# Mutating a minibinder against ClpS

The target was the ATP-dependent Clp protease adapter protein ClpS from Synechococcales.

Target sequence: MTHASETPVSSPGGGAAVMERQPETVRKPSPRYRVLLHNDPVNSMEYVVTSLREVVPSLSEQDAMAVMLEAHNSGVGLVIVCDIEPAEFYCESLKAKGLTSTIEPEE

Starting minibinder: SPLSEFFSEFLKIAREQPFEGPEFEVIVEFFEERREELEEVRRLLEEAGPEERKRIIREKAEYFKKAFREFLKRKKAAQ

Co-folded model of the target and the binder:
């Protein structure tokens, strides 16, 4: 039995999210947040895609393009879901590049 | 949104074809021309259960890939 696969949390008490897989024996102490990109009528599409990937390096080019298509088509696109501290960092970094971004709880 | 997974799948498979680096604006123009068909995809995905969503996404992404290649041929011929 390996430690890494069985009890990643000392909290054990329950939990639902992340992992996806695991049920929930412990509530996670950090709720997750959606980082959103809003439609951008000012910046070029290439600049938006490049900026998304610079701020969130885990996004592939296809994922960043999909975020921008969603923002264009629906007004807002989902960049990533993460804990609040990285979400605030991503949101502020996107704003610093001149983009419009917000965060909201995933719930 | 229900279209997020569809866009990701479309982009993944549309890049499997020879394409000389389409500008993102070309893709946006394409979906604007087919706005009604895209809204139908949204509606279907909103109504579908998990396994049907996967099937719809694959089928529609392939459909739009073929339509996109025809769209590109028309734009190239018009140049």
């Amino acid at each position: 039995m390996t430690h890494a696969s069985e009890t990643p949390v000392s909290s054990p008490g329950g939990g639902a999210a992340v992992m996806e897989r695991q049920p929930e024996t412990v509530r996670k102490p950090s709720p997750r947040y959606r980082v959103l990109l809003h439609n951008d009528p000012v910046n070029s599409m290439e600049y938006v895609v490049t900026s998304l990937r610079e701020v969130v390096p885990s996004l592939s080019e296809q994922d960043a393009m999909a975020v921008m298509l969603e923002a264009h088509n629906s007004g807002v696109g989902l960049v990533i879901v993460c804990d609040i501290e990285p979400a605030e960092f991503y949101c502020e970094s996107l704003k610093a590049k001149g983009l419009t971004s917000t965060i909201e709880p995933e719930e | 949104s229900p279209l997020s997974e569809f866009f990701s799948e479309f982009l993944k498979i549309a890049r499997e074809q020879p394409f000389e680096g389409p500008e993102f604006e070309v893709i946006v123009e394409f979906f604007e021309e087919r706005r009604e068909e895209l809204e139908e995809v949204r509606r279907l995905l909103e109504e579908a259960g998990p396994e049907e969503r996967k099937r719809i996404i694959r089928e529609k992404a392939e459909y739009f890939k073929k339509a996109f290649r025809e769209f590109l041929k028309r734009k190239k011929a018009a140049q």

All structures were generated by a model, and all effects on binding were predicted from them rather than measured.

## 1. F7->G

The starting design was the first template, the best design so far on which each candidate was built. Its F7, in helix 1, lay against target A66, L69 and E70. F7->G came out far behind in the prediction, with no reliable binding pose. Glycine probably both emptied a hydrophobic contact and loosened the helix.

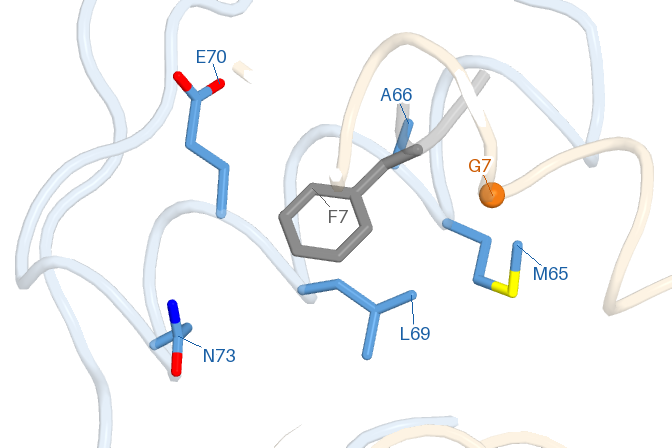
F7->G near target M65, A66, L69, E70 and N73, with the old side chain gray, the new one orange and target residues blue. These views use one predicted model apiece and draw its polar contacts as dashes; the text follows the consensus of the predictions, so the two can differ.

## 2. F7->Y

F7->Y added a hydroxyl to the same ring over target A66, L69 and E70. The prediction hardly moved, so the template kept F7. Tyrosine preserved the packing and hydrogen-bonded to target N73, suggesting that the ring mattered more than an extra polar contact.

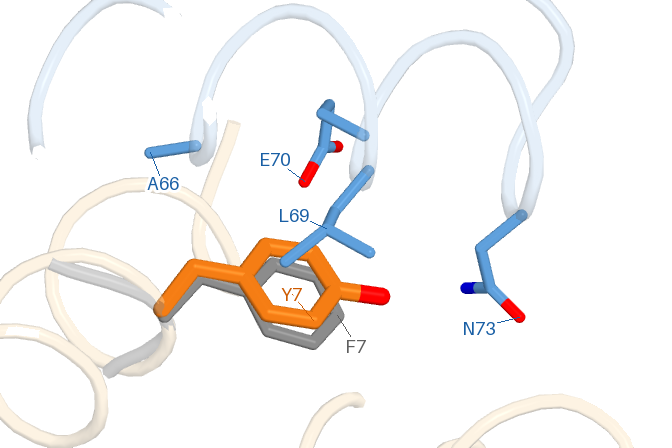
F7->Y beside target A66, L69, E70 and N73.

## 3. F31->I

F31->I changed a helix 2 residue that had no consistent target contact. It was expected to hurt, and the binder could not be placed confidently. Target contacts did not explain this; perhaps the ring supported the binder's own fold.

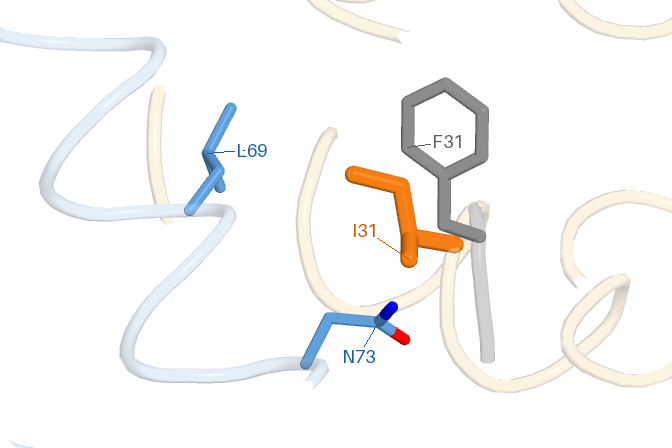
F31->I near target L69 and N73.

## 4. F24->Q + V28->H + L38->H

In helix 2, F24 rested on target M45 and M65, V28 met target M45 and H72, and L38 grazed target N73. This candidate fell far behind in the prediction and had no dependable pose. Making three hydrophobic side chains polar likely spoiled packing around the methionines, though no one mutation could be blamed.

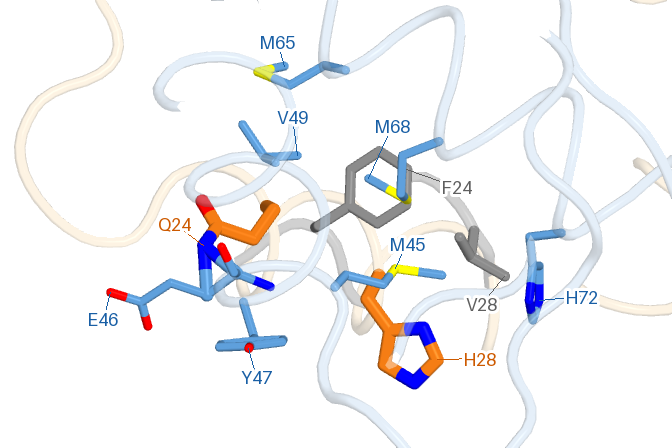
F24->Q + V28->H among target residues including M45, M65, M68 and H72.

## 5. V28->Q

V28->Q replaced only the valine touching target M45 and H72. It came out level in the prediction and was not kept. Glutamine left M45 but packed against and hydrogen-bonded to H72, while binder F7 gained contact with target N73. The gains and the loss may have cancelled.

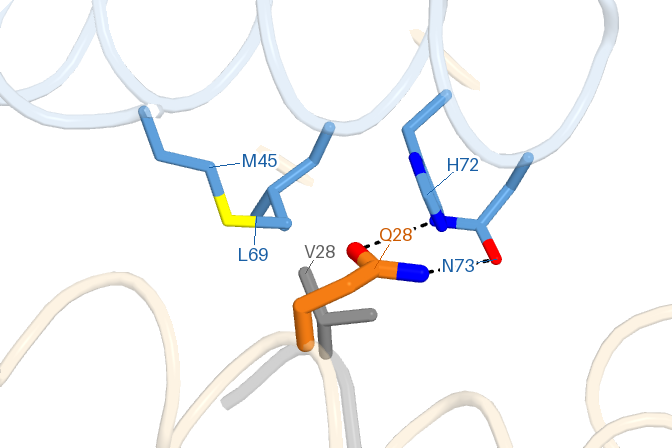
V28->Q with target M45, L69, H72 and N73.

## 6. E39->H

Binder E39, in helix 2, only brushed target N73. Histidine there was expected to hurt badly, and no convincing pose emerged. So faint a contact offered little explanation for so large an effect.

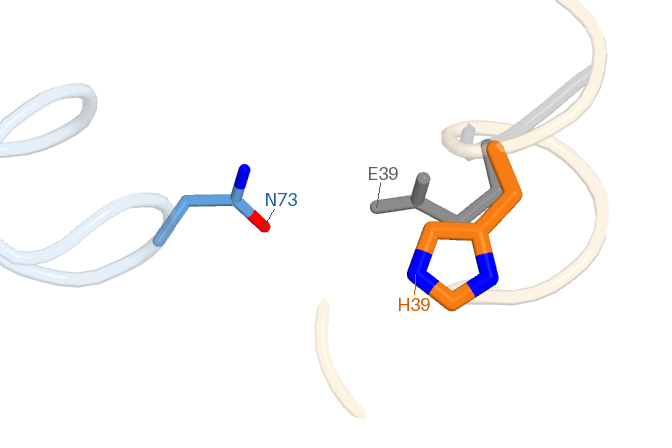
E39->H laid onto the earlier design's pose, beside target N73.

## 7. S1->N + F7->N

The binder's N-terminal S1 hydrogen-bonded to target E70, and F7 covered target A66, L69 and E70. With asparagine at both positions, the candidate landed far behind in the prediction, without a trustworthy pose. Loss of the ring was the likelier cause, given candidate 1, but S1->N was not tested alone.

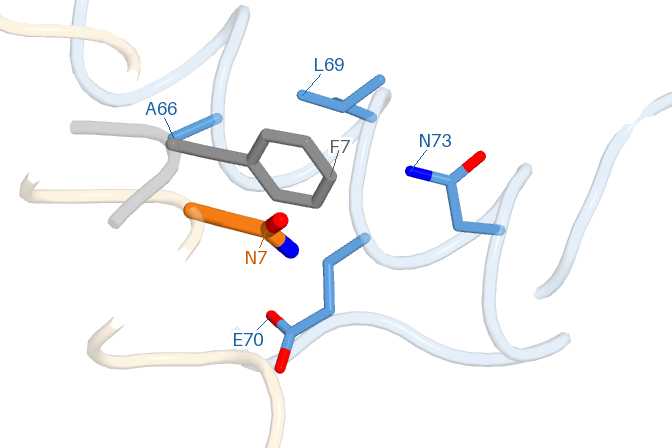
F7->N near target A66, L69, E70 and N73.

## 8. S8->M

S8->M lengthened a helix 1 residue that scarcely reached target D63 and A66. Predicted binding stayed about the same, and serine remained. Methionine packed against target Q62, D63 and A66, but this largely polar patch probably offered little reward for a greasy side chain.

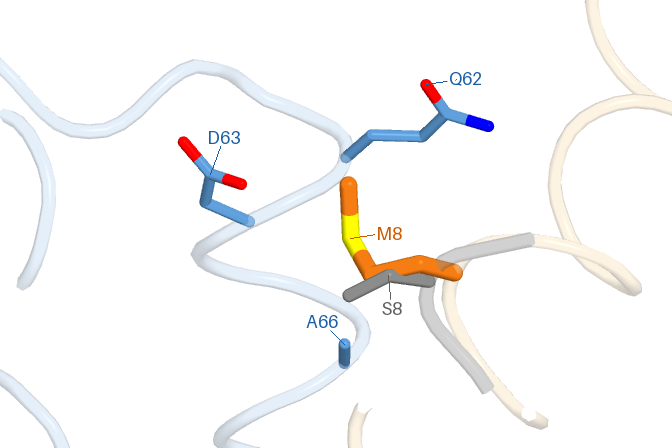
S8->M beside target Q62, D63 and A66.

## 9. R15->S

R15, in the binder loop after helix 1, formed a salt bridge with target E61. R15->S was expected neither to help nor to hurt, and the template stood. Serine gave up the bridge and just skimmed target Q62. Salt bridges often contribute little when water competes for both charges, which may have applied here.

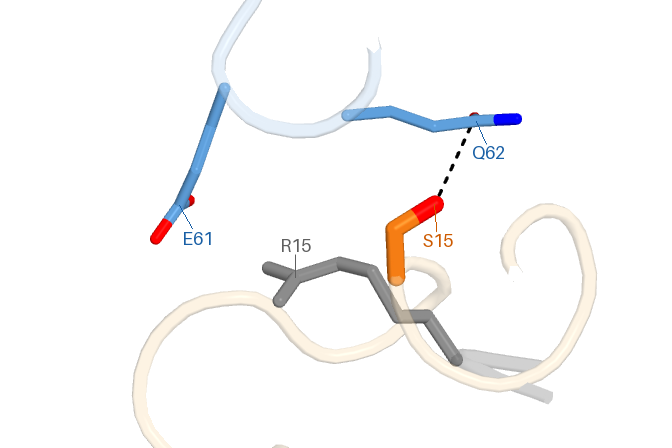
R15->S with target E61 and Q62.

## 10. L11->N + K12->L + F24->L

In helix 1, L11 nestled among target Q62, M65, A66 and L69, while K12 grazed Q62. Binder F24 lay on target M45 and M65. Together the mutations came out behind in the prediction, leaving the pose uncertain. A polar asparagine in place of the well-packed L11 was a plausible cause, though the effects were entangled.

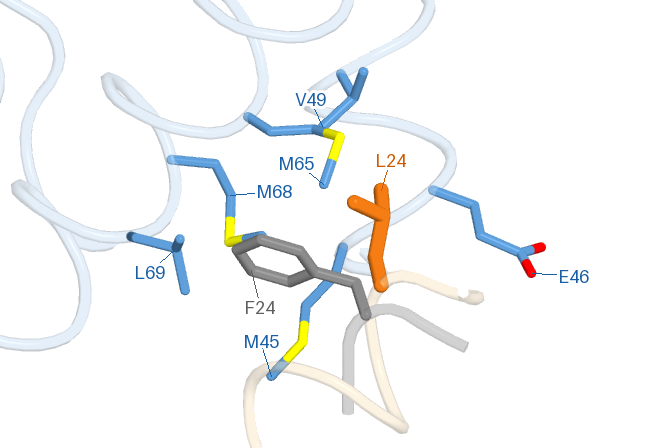
F24->L, one of three mutations, near target M45, E46, V49, M65, M68 and L69.

## 11. F24->L

F24->L was next made alone, at the same contact with target M45 and M65. This candidate came out ahead in the prediction and became the template. Leucine kept both methionine contacts and added target E46 and M68, so its branched shape apparently fitted better than a flat ring. That pointed to L11->N, K12->L or both as the trouble in candidate 10.

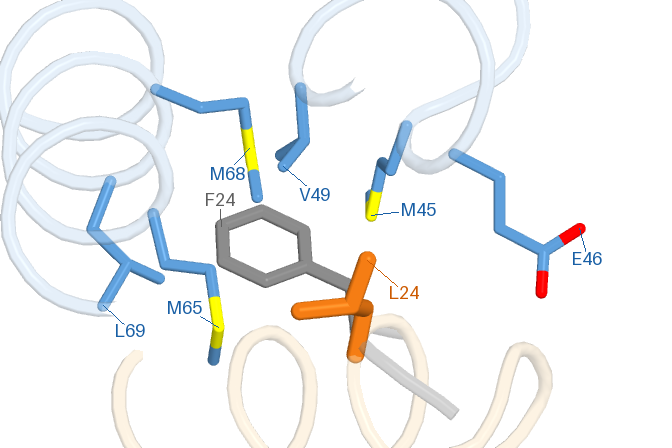
F24->L alone, near target M45, E46, V49, M65, M68 and L69.

## 12. F7->Q + E32->K + R35->M

Binder F7 sat on target A66, L69 and E70; in helix 2, E32 hydrogen-bonded to target H72 and R35 lightly touched target N73. The combination was expected to hurt severely, and it gave no credible pose. Every candidate lacking a ring at position 7 had now fared very poorly, although the charge reversal at 32 could also have contributed.

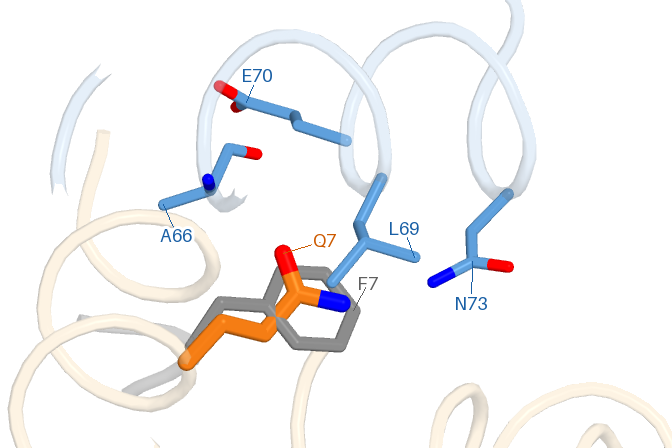
F7->Q beside target A66, L69, E70 and N73.

## 13. E32->D

E32->D shortened the acid that hydrogen-bonded to target H72. The prediction put it ahead, and it joined the template. Aspartate retained the bond, while binder L24 lost its contact with target E46. No new contact explained the gain, but a shorter side chain may sacrifice less freedom in making the same bond.

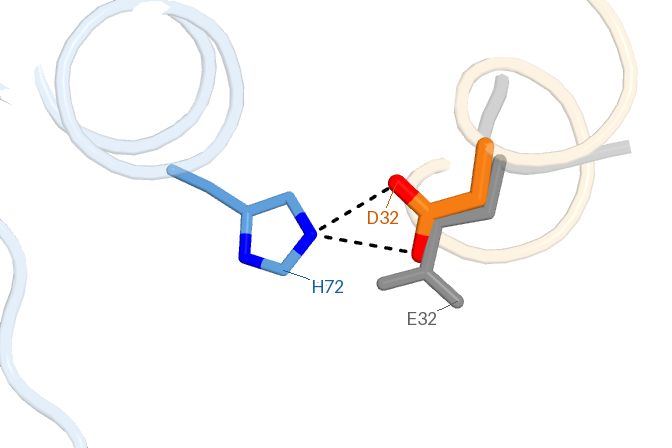
E32->D next to target H72.

## 14. S4->R + R53->Q + K75->Y

S4, in helix 1, made only glancing contact with target A66 and E70; R53 and K75, in helix 3, had no persistent target contact. These mutations were expected to help, and all three were carried forward.

R4 formed a salt bridge with target D63, lay along target A66 and V67, and hydrogen-bonded to the backbone of target strand residues L78 and V79. Binder L3 gained packing against target E70, while binder S1 lost its packing and backbone hydrogen bond there. Arginine's reach and multiple hydrogen-bond donors made it the likeliest contributor, though it was never isolated.

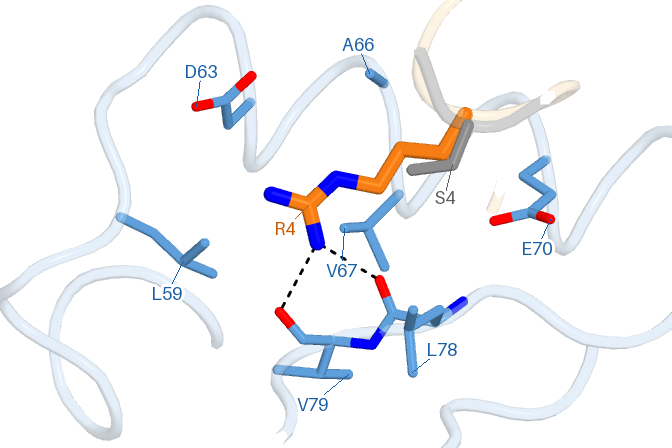
S4->R among target residues including D63, A66, V67, L78 and V79.

## 15. K12->R + R42->K

In this template, K12 barely reached target Q62, and R42 in helix 2 barely reached target S74. Swapping the two residue types came out ahead in the prediction, giving a new template. R12 remained marginal, but K42 packed against target N73 and hydrogen-bonded to its backbone and to S74. Binder E25 also picked up target M45. The contacts suggested that lysine's compact tip suited this site, without ruling out a role for R12.

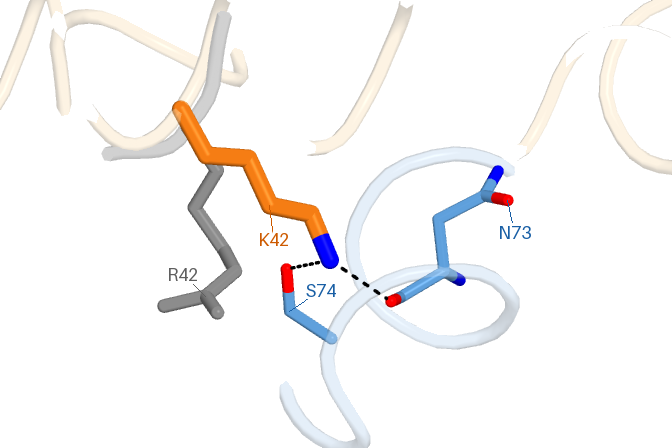
R42->K beside target N73 and S74.

## 16. S8->D + R15->D

By now binder S8 hydrogen-bonded to target Q62 and D63, while R15 paired with target E61 and leaned on target M65. Two aspartates were expected to hurt greatly. D8 sat close to the like-charged D63, and D15 traded the salt bridge for a hydrogen bond to Q62. Since neutral replacements had been tolerated at both positions in an earlier template, repulsion from this acidic stretch seemed likely.

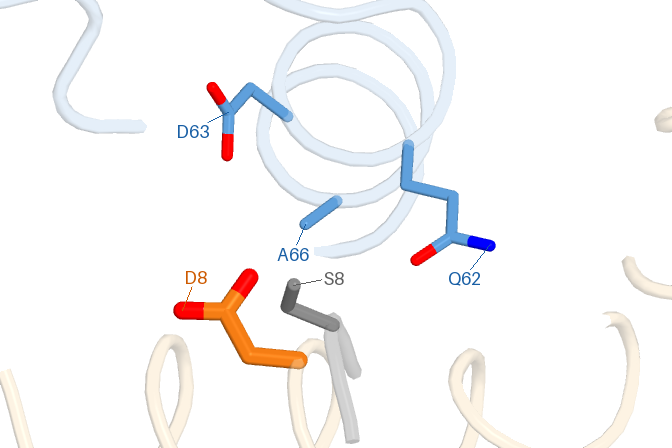
S8->D near target Q62, D63 and A66.

## 17. R12->K + I27->T + F31->W

Binder R12 skimmed target Q62; in helix 2, I27 pressed on target L69 and F31 now grazed target N73. In the prediction, this candidate finished far behind.

K12 stayed marginal, T27 still met L69, and W31 brushed L69 and N73. Elsewhere, binder R4 lost its salt bridge to target D63 and its packing on target A66, and a hydrogen bond to Q62 was lost by binder S8 and gained by R15. A bulkier ring or a more polar residue at 27 may have shifted how the helices sat.

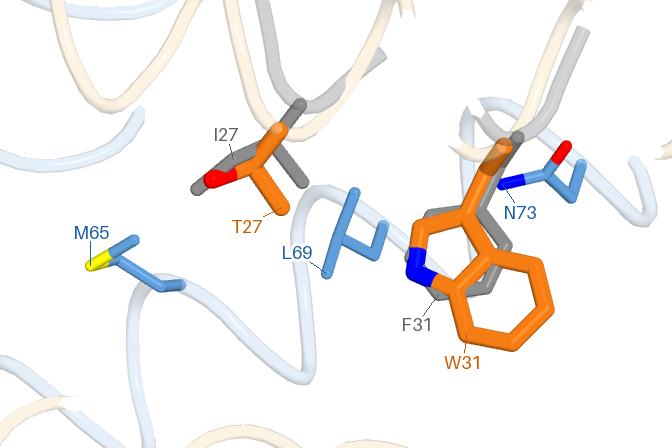
I27->T + F31->W with target M65, L69 and N73.

## 18. S1->D + R12->K + E39->W

Binder S1 hydrogen-bonded to target E70 and touched target L78, while R12 and E39 made faint contact with target Q62 and N73, respectively. The set was expected to hurt and was dropped. D1 still touched L78 but put a negative charge near E70. K12 remained peripheral, W39 found no steady partner, and binder K42 lost its bond to target S74. Repulsion and that lost bond were both plausible causes.

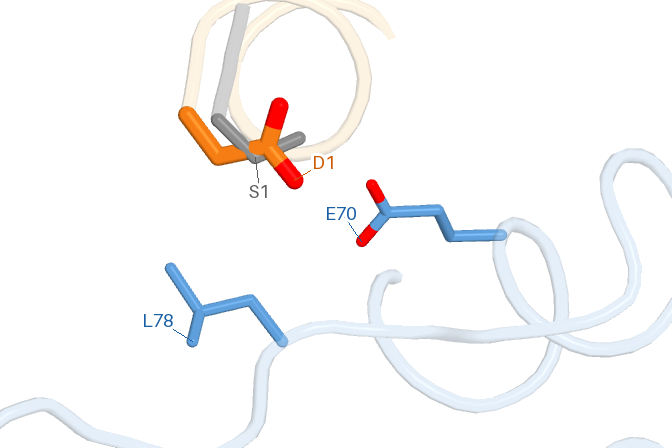
S1->D beside target E70 and L78.

## The final design and what ClpS wants

Candidate 15 was the best overall, far ahead of the start in the prediction. It carried S4->R + K12->R + F24->L + E32->D + R42->K + R53->Q + K75->Y.

Final sequence: SPLREFFSEFLRIAREQPFEGPELEVIVEFFDERREELEEVKRLLEEAGPEEQKRIIREKAEYFKKAFREFLKRYKAAQ

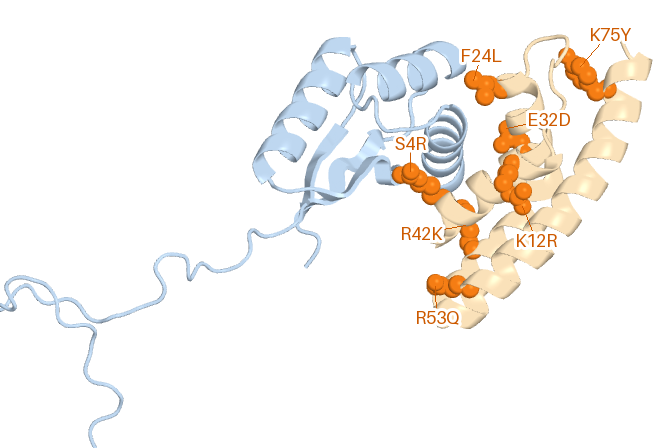
The final complex, with the target pale blue, the binder pale orange and side chains that differ from the start as orange spheres.

The predictions favored a hydrophobic center: an aromatic ring at binder position 7 over target A66 and L69, and leucine at 24 among target M45, M65 and M68. Binder L11 and I27 completed that patch, although they were only changed alongside other residues.

Around it, they favored well-placed polar groups, most clearly aspartate at binder position 32 for target H72. Grouped mutations also supported arginine at 4, reaching target D63 and the strand backbone, and lysine at 42 for target N73 and S74. Binder positions 8, 15 and 28 each tolerated a neutral replacement.

The predictions argued against removing the ring at 7, making several hydrophobic contacts polar at once, or placing acids near target E61, D63 and E70. They also favored leaving binder F31 and E39 alone, even though neither made much contact with the target.